The target is the addiction module antidote protein of the HigA family from Enterobacterales.
Target sequence: MTKHNPPHAGEIIADIMEDLDIGIRELARALAVAPSSASHMVAGLTSITPEMAIKLSAVLGSTPAMWLRIQAAYDLDRAEKAVDLSVLNSRYKPEPL
Starting binder, a nanobody numbered sequentially along its chain: QVQLVESGGGSVQAGGSLRLSCAASGYISSLYRIGWFRQAPGKEREGVAALLIEVGYTYYADSVKGRFTVSLDNAKNTVYLQMNSLKPEDTALYYCAAVSGYGRGRFRAENMDYWGQGTQVTVSA

In silico complex, binder last:
Amino acid sequence: MTKHNPPHAGEIIADIMEDLDIGIRELARALAVAPSSASHMVAGLTSITPEMAIKLSAVLGSTPAMWLRIQAAYDLDRAEKAVDLSVLNSRYKPEPL
Amino acid sequence: QVQLVESGGGSVQAGGSLRLSCAASGYISSLYRIGWFRQAPGKEREGVAALLIEVGYTYYADSVKGRFTVSLDNAKNTVYLQMNSLKPEDTALYYCAAVSGYGRGRFRAENMDYWGQGTQVTVSA
């Protein structure tokens, strides 16, 4: 998943909600979560947990692994912009095969 | 750049079936959404069916639900539209279209980045 500017899972969920013409309340009902939980997820304010990934897979499709990969790609992109590699010691890194 | 080439159009009697193919010349996995539009003479281009590639979510216009199925073959870099129980009203020029960016809203023509040249489907009564 090496896409330029990987999306937060919430952005993808919002696109699906527009296709389905449903709002936060309908989504929350389908996922069996509080409306505030659904709202925070769609707004990109919370991470997709394994439990939520299973629920998303059951309700919207795809697989739990796919939803988790989307979250991981987003988190990694943001972390790469924040982590300072120049202060790290790579002495234990093995040579490529 | 992704290039899209449609095939599989043709003439069929009402009640028949056709399968359209859309071959992508670039990496289809670099696309966010891909699907099908159609345009009948004198009408605006309308979205028919689409796939969010990474997630696998499918969208269908109400007029084709239950009759059309969109699918993806990653190995062949190809998206299919299986059209069953065809009606004369399905007669149109069918286009494959795709977008590489997310957050584009509904599956609408103005939101697409790439277009094929179209393949004609004609359904006779």
The structures here are computed, and each mutation's effect is likewise inferred from how a structure prediction model rates the interface, not measured.

## Step 1: Leu31Asp + Arg106Asn

Q: Leu31 is in CDR1 of the binder and Arg106 in CDR3. What happens when the first gains a negative charge and the second loses its positive one?

A: Predicted binding is weaker, so the starting design stays the running best. There, the binder's Arg106 packs against the target's Glu18, hydrogen-bonds to its backbone and forms a salt bridge with the target's Asp21, while Leu31 only grazes Lys3. The model settles on no reliable pose for the variant, so its new contacts can't be read. Losing Arg106's charge beside acidic residues is a likely cause, though the two mutations aren't separated.

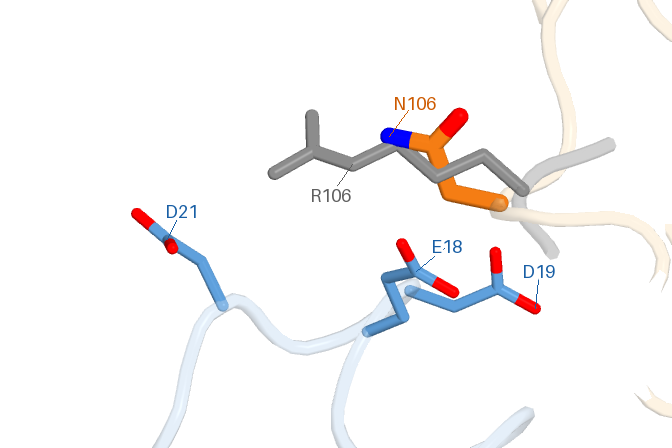
Arg106Asn in close-up, with the old side chain in gray, the new one in orange and the target's Glu18, Asp19 and Asp21 in blue. Throughout, dashed lines are the polar contacts of just the one model drawn; some don't hold up in repeat predictions, and the text doesn't count them.

## Step 2: Glu54Ile + Arg104Asn

Q: Both mutations remove a charge from the binder, one in CDR2 and one in CDR3. Does the interface notice?

A: The pair is predicted to be neutral, and the running best is unchanged. Glu54 has only slight contact with the target's Lys3, Met66 and Ile70; Ile54 packs against Pro7, Ile12 and Ile70. At position 104, Arg and Asn alike just brush Asp15. The extra greasy packing suits the nonpolar surface, yet it brings no computed gain in this pairing.

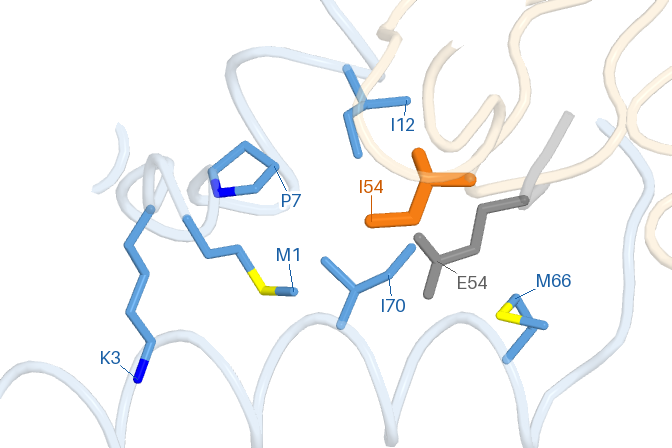
Glu54Ile in close-up, with the target's Met1, Lys3, Pro7, Ile12, Met66 and Ile70.

## Step 3: Ser29Leu + Glu54Met

Q: Position 54 now receives a long, flexible, nonpolar side chain, and Ser29 in CDR1 becomes Leu. Is that any different?

A: No real change is computed, and the starting design remains the running best. Met54 packs against the target's Pro7 and Ile70, where Glu54 made only light contact. Ser29 loses its faint touch on Lys3, and Leu29 finds no lasting partner. Perhaps a nonpolar residue at 54 is simply tolerated here.

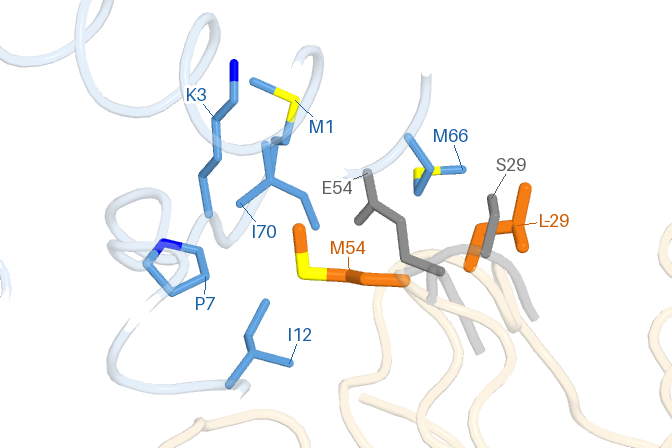
Glu54Met and Ser29Leu in close-up, with the target's Met1, Lys3, Pro7, Ile12, Met66 and Ile70.

## Step 4: Val55Arg + Gly105Thr

Q: In CDR2, the small, nonpolar Val55 becomes a long, charged Arg; in CDR3, Gly105 gains a side chain. How does the binder cope?

A: Predicted binding is much weaker, and the mutations are not kept. In the running best, Val55 packs against the target's Ile12 and Trp67, and its backbone hydrogen-bonds to Ser62. Gly105 lightly touches Asp15 and Glu18. No trustworthy pose emerges for the variant. A bulky charge in place of a greasy contact probably hurts, but Gly105Thr may contribute.

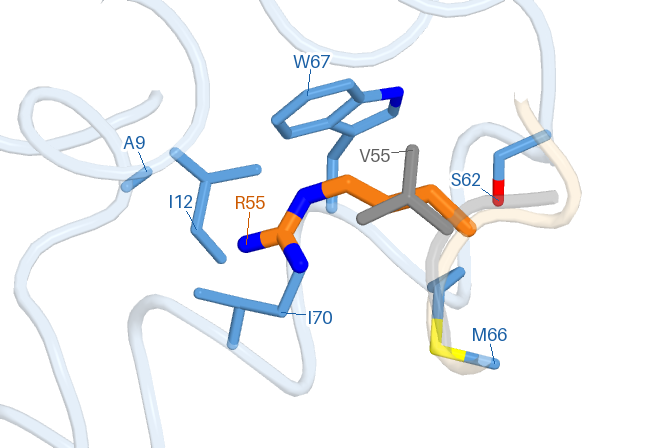
Val55Arg in close-up, laid onto the earlier design's pose, with the target's Ala9, Ile12, Ser62, Met66, Trp67 and Ile70.

## Step 5: Glu54Ile + Tyr57Phe + Gly105Tyr

Q: Ile54 returns, now with Phe at position 57 of CDR2 and Tyr at position 105 of CDR3. Does the company matter?

A: This trio is predicted to boost binding and becomes the running best. Ile54 packs against the target's Ile70, and Phe57 reaches Ile16, Asp19 and Leu20, where Tyr57 packed only on Ile16. Leu52 also gains packing on Ile12. Some contacts go: the backbone hydrogen bonds from Val55 to Ser62 and from Gly103 to Asp15, and Tyr102's packing on Glu11. Broader nonpolar packing may outweigh them, but no single mutation can take the credit.

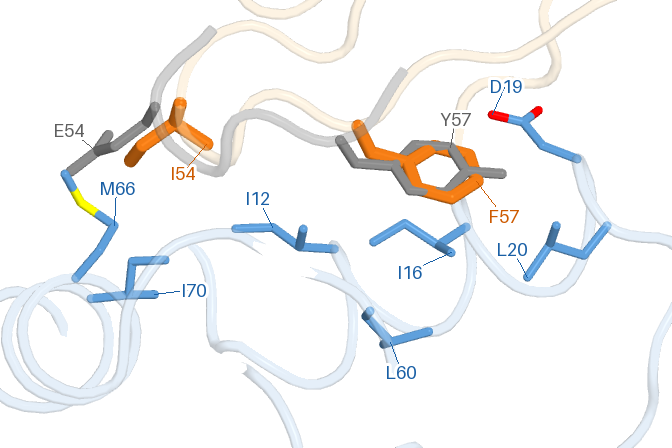
Tyr57Phe and Glu54Ile in close-up, with the target's Ile12, Ile16, Asp19, Leu20, Leu60, Met66 and Ile70.

## Step 6: Leu52Trp + Val55Leu

Q: Two nonpolar CDR2 residues are exchanged for larger nonpolar ones. Is more grease better?

A: The change is computed to be strongly unfavorable, so the running best stands. There, Leu52 packs on the target's Ile12, and Val55 on Ile12, Ser62 and Trp67. The variant yields no dependable pose. Added bulk at an already packed spot is a plausible culprit, though which mutation does the damage is unknown.

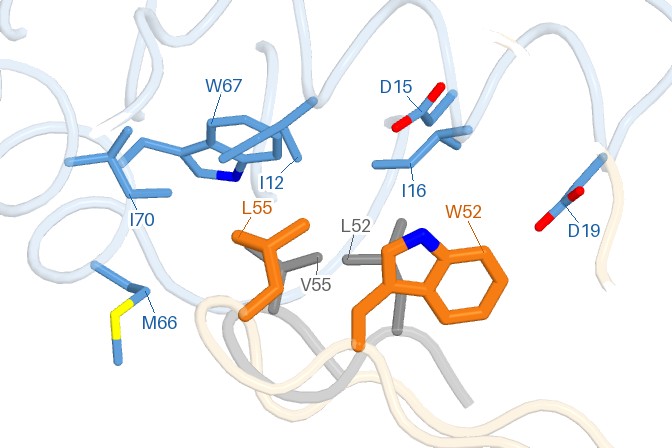
Val55Leu and Leu52Trp in close-up, with the target's Ile12, Asp15, Ile16, Asp19, Met66, Trp67 and Ile70.

## Step 7: Ile54Val + Phe57Lys + Asp113Asn

Q: Ile54 is trimmed slightly, Phe57 becomes a flexible, charged Lys, and Asp113 in CDR3 loses its charge. What does the model make of it?

A: It predicts a large loss of binding, and the running best is retained. That design has Ile54 on the target's Ile70, Phe57 on Ile16, Asp19 and Leu20, and Asp113 only skimming Met1. The variant's pose is too uncertain to interpret. Losing the aromatic ring at 57 may matter most, but the three mutations come together.

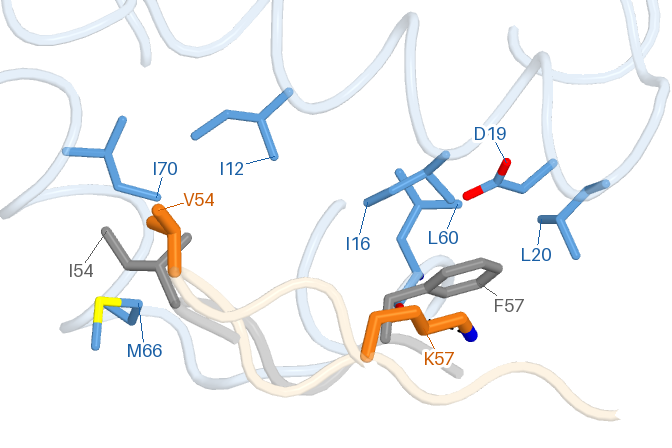
Ile54Val and Phe57Lys in close-up, with the target's Ile12, Ile16, Asp19, Leu20, Leu60, Met66 and Ile70.

## Step 8: Phe57His + Arg104Asn

Q: Position 57 receives a ring again, this time a polar one, while Arg104 becomes Asn. Where does this lead?

A: Predicted binding is stronger, and the pair is carried forward. His57 keeps Phe57's packing on the target's Ile16, Asp19 and Leu20 and adds a hydrogen bond to Asp19. Asn104 still lightly touches Asp15 but no longer reaches Ala14. A ring that is both flat and polar seems to suit this mix of greasy and acidic residues, although Arg104Asn could also help.

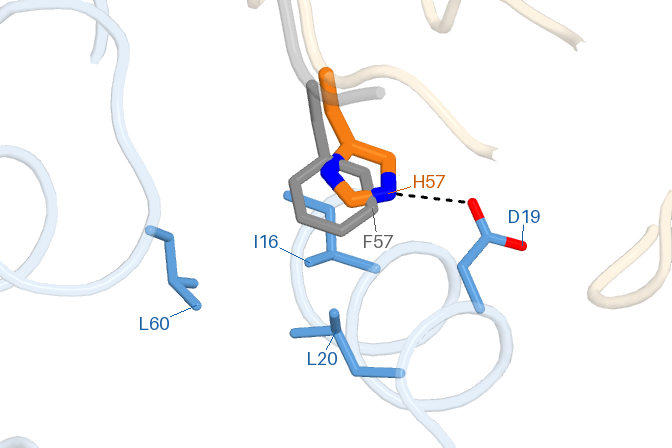
Phe57His in close-up, with the target's Ile16, Asp19, Leu20 and Leu60.

## Step 9: Leu52Asp + Asn104Leu

Q: Here a nonpolar residue in CDR2 turns acidic, and a polar one in CDR3 turns nonpolar. Can the interface absorb the swap?

A: The combination is predicted to be highly deleterious and is dropped. Leu52 packs on the target's Ile12 in the running best, and Asn104 grazes Asp15. The variant has no pose worth reading. Asp52 would put a negative charge near a greasy residue and the acidic Asp15, a likely problem, but Asn104Leu may share the blame.

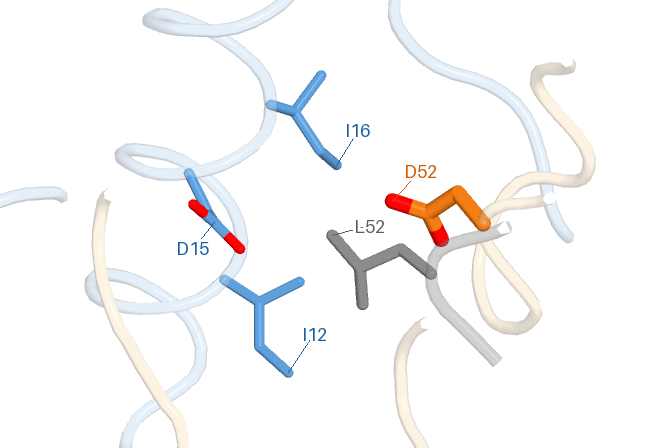
Leu52Asp in close-up, with the target's Ile12, Asp15 and Ile16.

## Step 10: Ile54Val + Val55Tyr

Q: Neighboring CDR2 residues change in opposite directions, one smaller and one much larger. Do they balance?

A: Far from it: predicted binding is much weaker, and the running best holds. Ile54 packs on the target's Ile70, and Val55 on Ile12 and Trp67, but the variant's placement is unreliable. Tyr55 is probably too large for the spot Val55 fills, though Ile54Val is not tested alone.

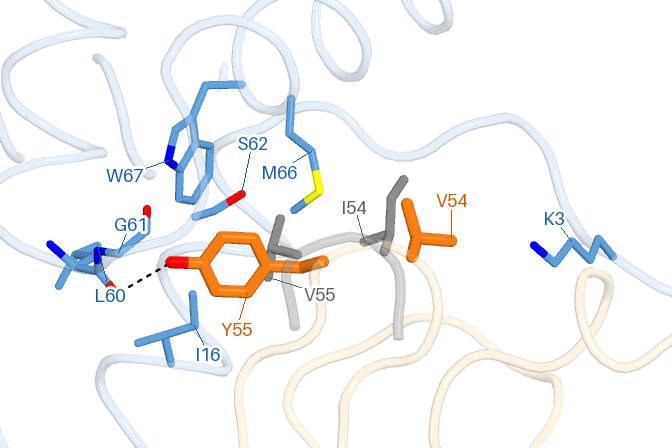
Val55Tyr and Ile54Val in close-up, with the target's Lys3, Ile16, Leu60, Gly61, Ser62, Met66 and Trp67.

## Step 11: Val55Leu + Tyr102His

Q: Leu55 comes back, now beside a His at position 102 of CDR3. Does it fare differently in this setting?

A: The pair is predicted to diminish binding, and it is not kept. Yet the contacts look richer. Leu55 packs on the target's Ile12, Ser62, Met66, Trp67 and Ile70, against only Ile12 and Trp67 for Val55. His102 keeps Tyr102's packing on Pro7, adds Asn5 and hydrogen-bonds to the backbone of Asn5, and the binder's Arg108 forms a salt bridge with Glu18. The contacts don't explain the loss.

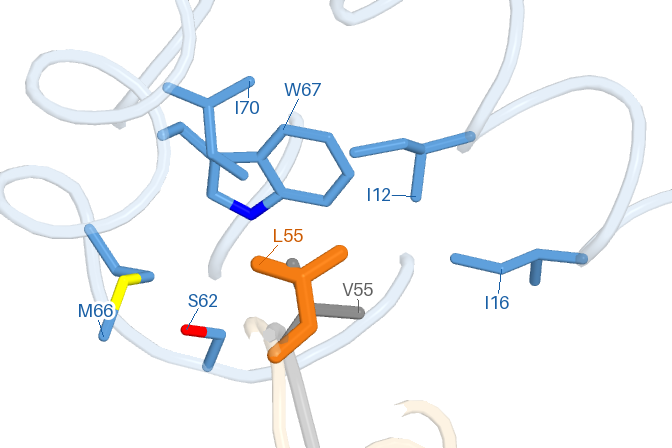
Val55Leu in close-up, with the target's Ile12, Ile16, Ser62, Met66, Trp67 and Ile70.

## Step 12: Tyr105Trp + Arg106Leu

Q: In CDR3, one aromatic residue replaces another, and the neighboring Arg becomes nonpolar. Is the charge needed?

A: Predicted binding is weaker, and the running best stays put. Tyr105 packs on the target's Ala14, Asp15 and Glu18, whereas Trp105 only skims Asp15 and Glu18. Leu106 still packs on Glu18 but can't keep Arg106's salt bridge with it. That lost charge pairing probably costs something, as may the looser fit at 105.

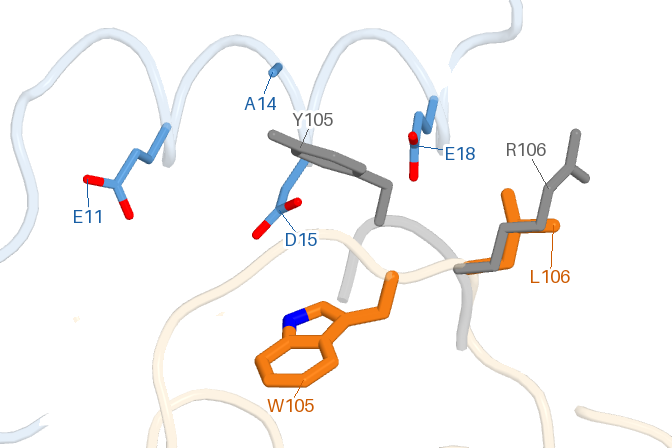
Tyr105Trp and Arg106Leu in close-up, with the target's Glu11, Ala14, Asp15 and Glu18.

## Step 13: Val99Ile + Tyr105Gly

Q: Tyr105 is cut back to the Gly of the starting design, and Val99, also in CDR3, grows slightly. Is the lost side chain missed?

A: Apparently not: the change is computed to be favorable and gives a new running best. Tyr105's packing on the target's Ala14, Asp15 and Glu18 shrinks to a light touch on Asp15, and residue 99 has no steady contact either way. The binder's Arg108 gains a salt bridge with Glu18, but that also appears in step 11's weaker variant, so the contacts leave the gain largely unexplained.

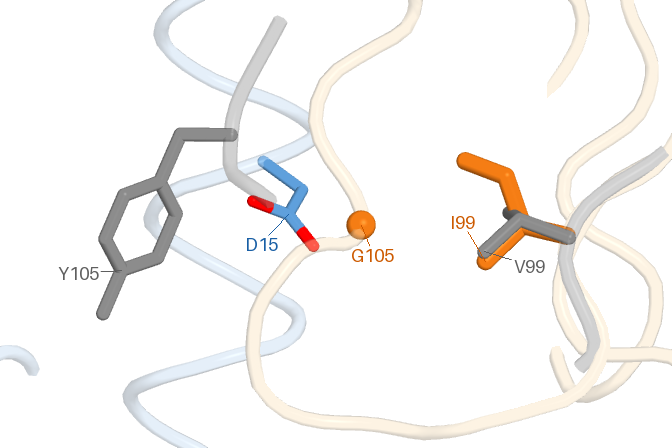
Tyr105Gly and Val99Ile in close-up, the old binder laid onto the new pose, with the target's Asp15.

## Step 14: Ile34Val + Ile53Val + Gly101Pro

Q: Two Ile residues, in CDR1 and CDR2, are trimmed to Val, and Gly101 in CDR3 becomes the rigid Pro. Does anything move?

A: The contacts do, but the trio is predicted to be neutral, so the running best is unchanged. Pro101 packs on the target's Asn5, Tyr32 on Lys3, Arg33 hydrogen-bonds to the backbone of Asp15, and Tyr102 hydrogen-bonds to Asn5 but leaves Pro7. Residues 34 and 53 have no steady target contact before or after. Gains and losses may roughly cancel.

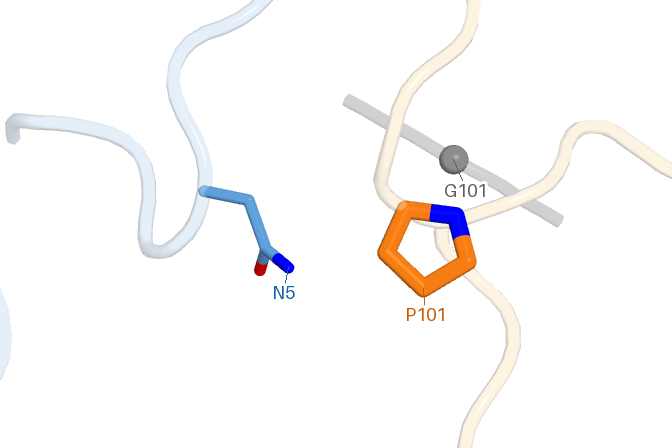
Gly101Pro in close-up, with the target's Asn5.

## Step 15: Leu52Ile + Tyr102Ala

Q: Leu52 takes on a different nonpolar shape, and the large Tyr102 shrinks to Ala. What is the result?

A: The pair is predicted to be beneficial and becomes the running best. The pose shifts. Ile52 touches the target's Ile12, Asp15 and Ile16 only lightly, while Ala102 packs on Pro7 and Glu11. Ile54 gains packing on Met66, and the backbones of Gly103 and Asn104 now hydrogen-bond to Asp15, though Arg108's salt bridge with Glu18 is lost. The smaller residue at 102 may let CDR3 settle closer, but Leu52Ile can't be ruled out as the source.

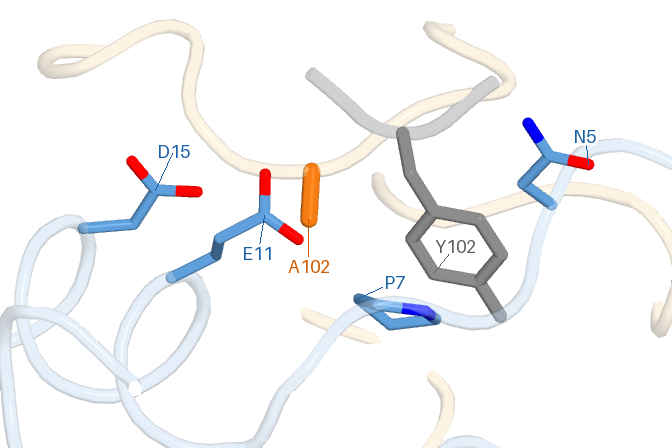
Tyr102Ala in close-up, with the target's Asn5, Pro7, Glu11 and Asp15.

## Step 16: Tyr32Leu + Ile54Phe

Q: Tyr32 in CDR1 loses its ring and hydroxyl, while Ile54 in CDR2 gains a ring. Is this a fair trade?

A: Predicted binding is much weaker, and the running best survives. In it, Tyr32 packs on the target's Ile12 and Asp15 and hydrogen-bonds to Asp15, while Ile54 packs on Met66 and Ile70. The variant's pose can't be trusted. Leu32 cannot make that side-chain hydrogen bond, a probable cost, but Phe54's bulk may also hurt.

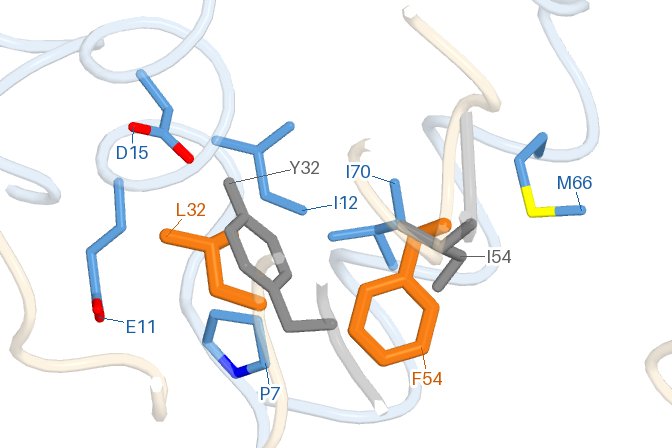
Ile54Phe and Tyr32Leu in close-up, with the target's Pro7, Glu11, Ile12, Asp15, Met66 and Ile70.

## The final design

The design from step 15 is the overall best, and its binding is predicted to be far stronger than the start's.
Final binder sequence: QVQLVESGGGSVQAGGSLRLSCAASGYISSLYRIGWFRQAPGKEREGVAALIIIVGHTYYADSVKGRFTVSLDNAKNTVYLQMNSLKPEDTALYYCAAISGAGNGRFRAENMDYWGQGTQVTVSA

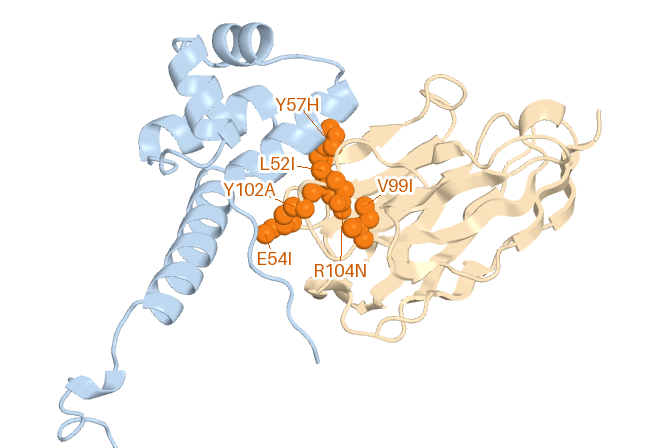
The whole final complex, with the target in pale blue, the binder in pale orange and the side chains that differ from the start as orange spheres.

## What this target wants from a binder

The predictions favor a binder that matches a greasy patch on the target (Ile12, Ile16, Met66, Trp67, Ile70) beside a strip of acids (Asp15, Glu18, Asp19).

In CDR2, position 55 favors the compact Val: Arg, Leu and Tyr all appear only in weaker combinations, even when Leu makes more contacts. Position 54 accepts nonpolar Ile or Met, while Val and Phe occur only in much weaker company. Position 57 favors a ring, with His also offering Asp19 a hydrogen bond; Lys is best avoided. Position 52 favors a modest nonpolar residue, Leu or Ile, over Trp or Asp.

Toward the acids, Arg106 looks worth keeping, since both variants without it are predicted to be weaker. Tyr32 appears useful for Asp15, and Arg33 pairs with Asp19, though no mutation tests Arg33. In CDR3, small residues at 102 and 105 accompany gains, and in the final model the backbones of 103, 104 and 105 all hydrogen-bond to Asp15.

Because every step combines mutations, these are leanings rather than isolated effects. A longer contact list also doesn't guarantee stronger predicted binding.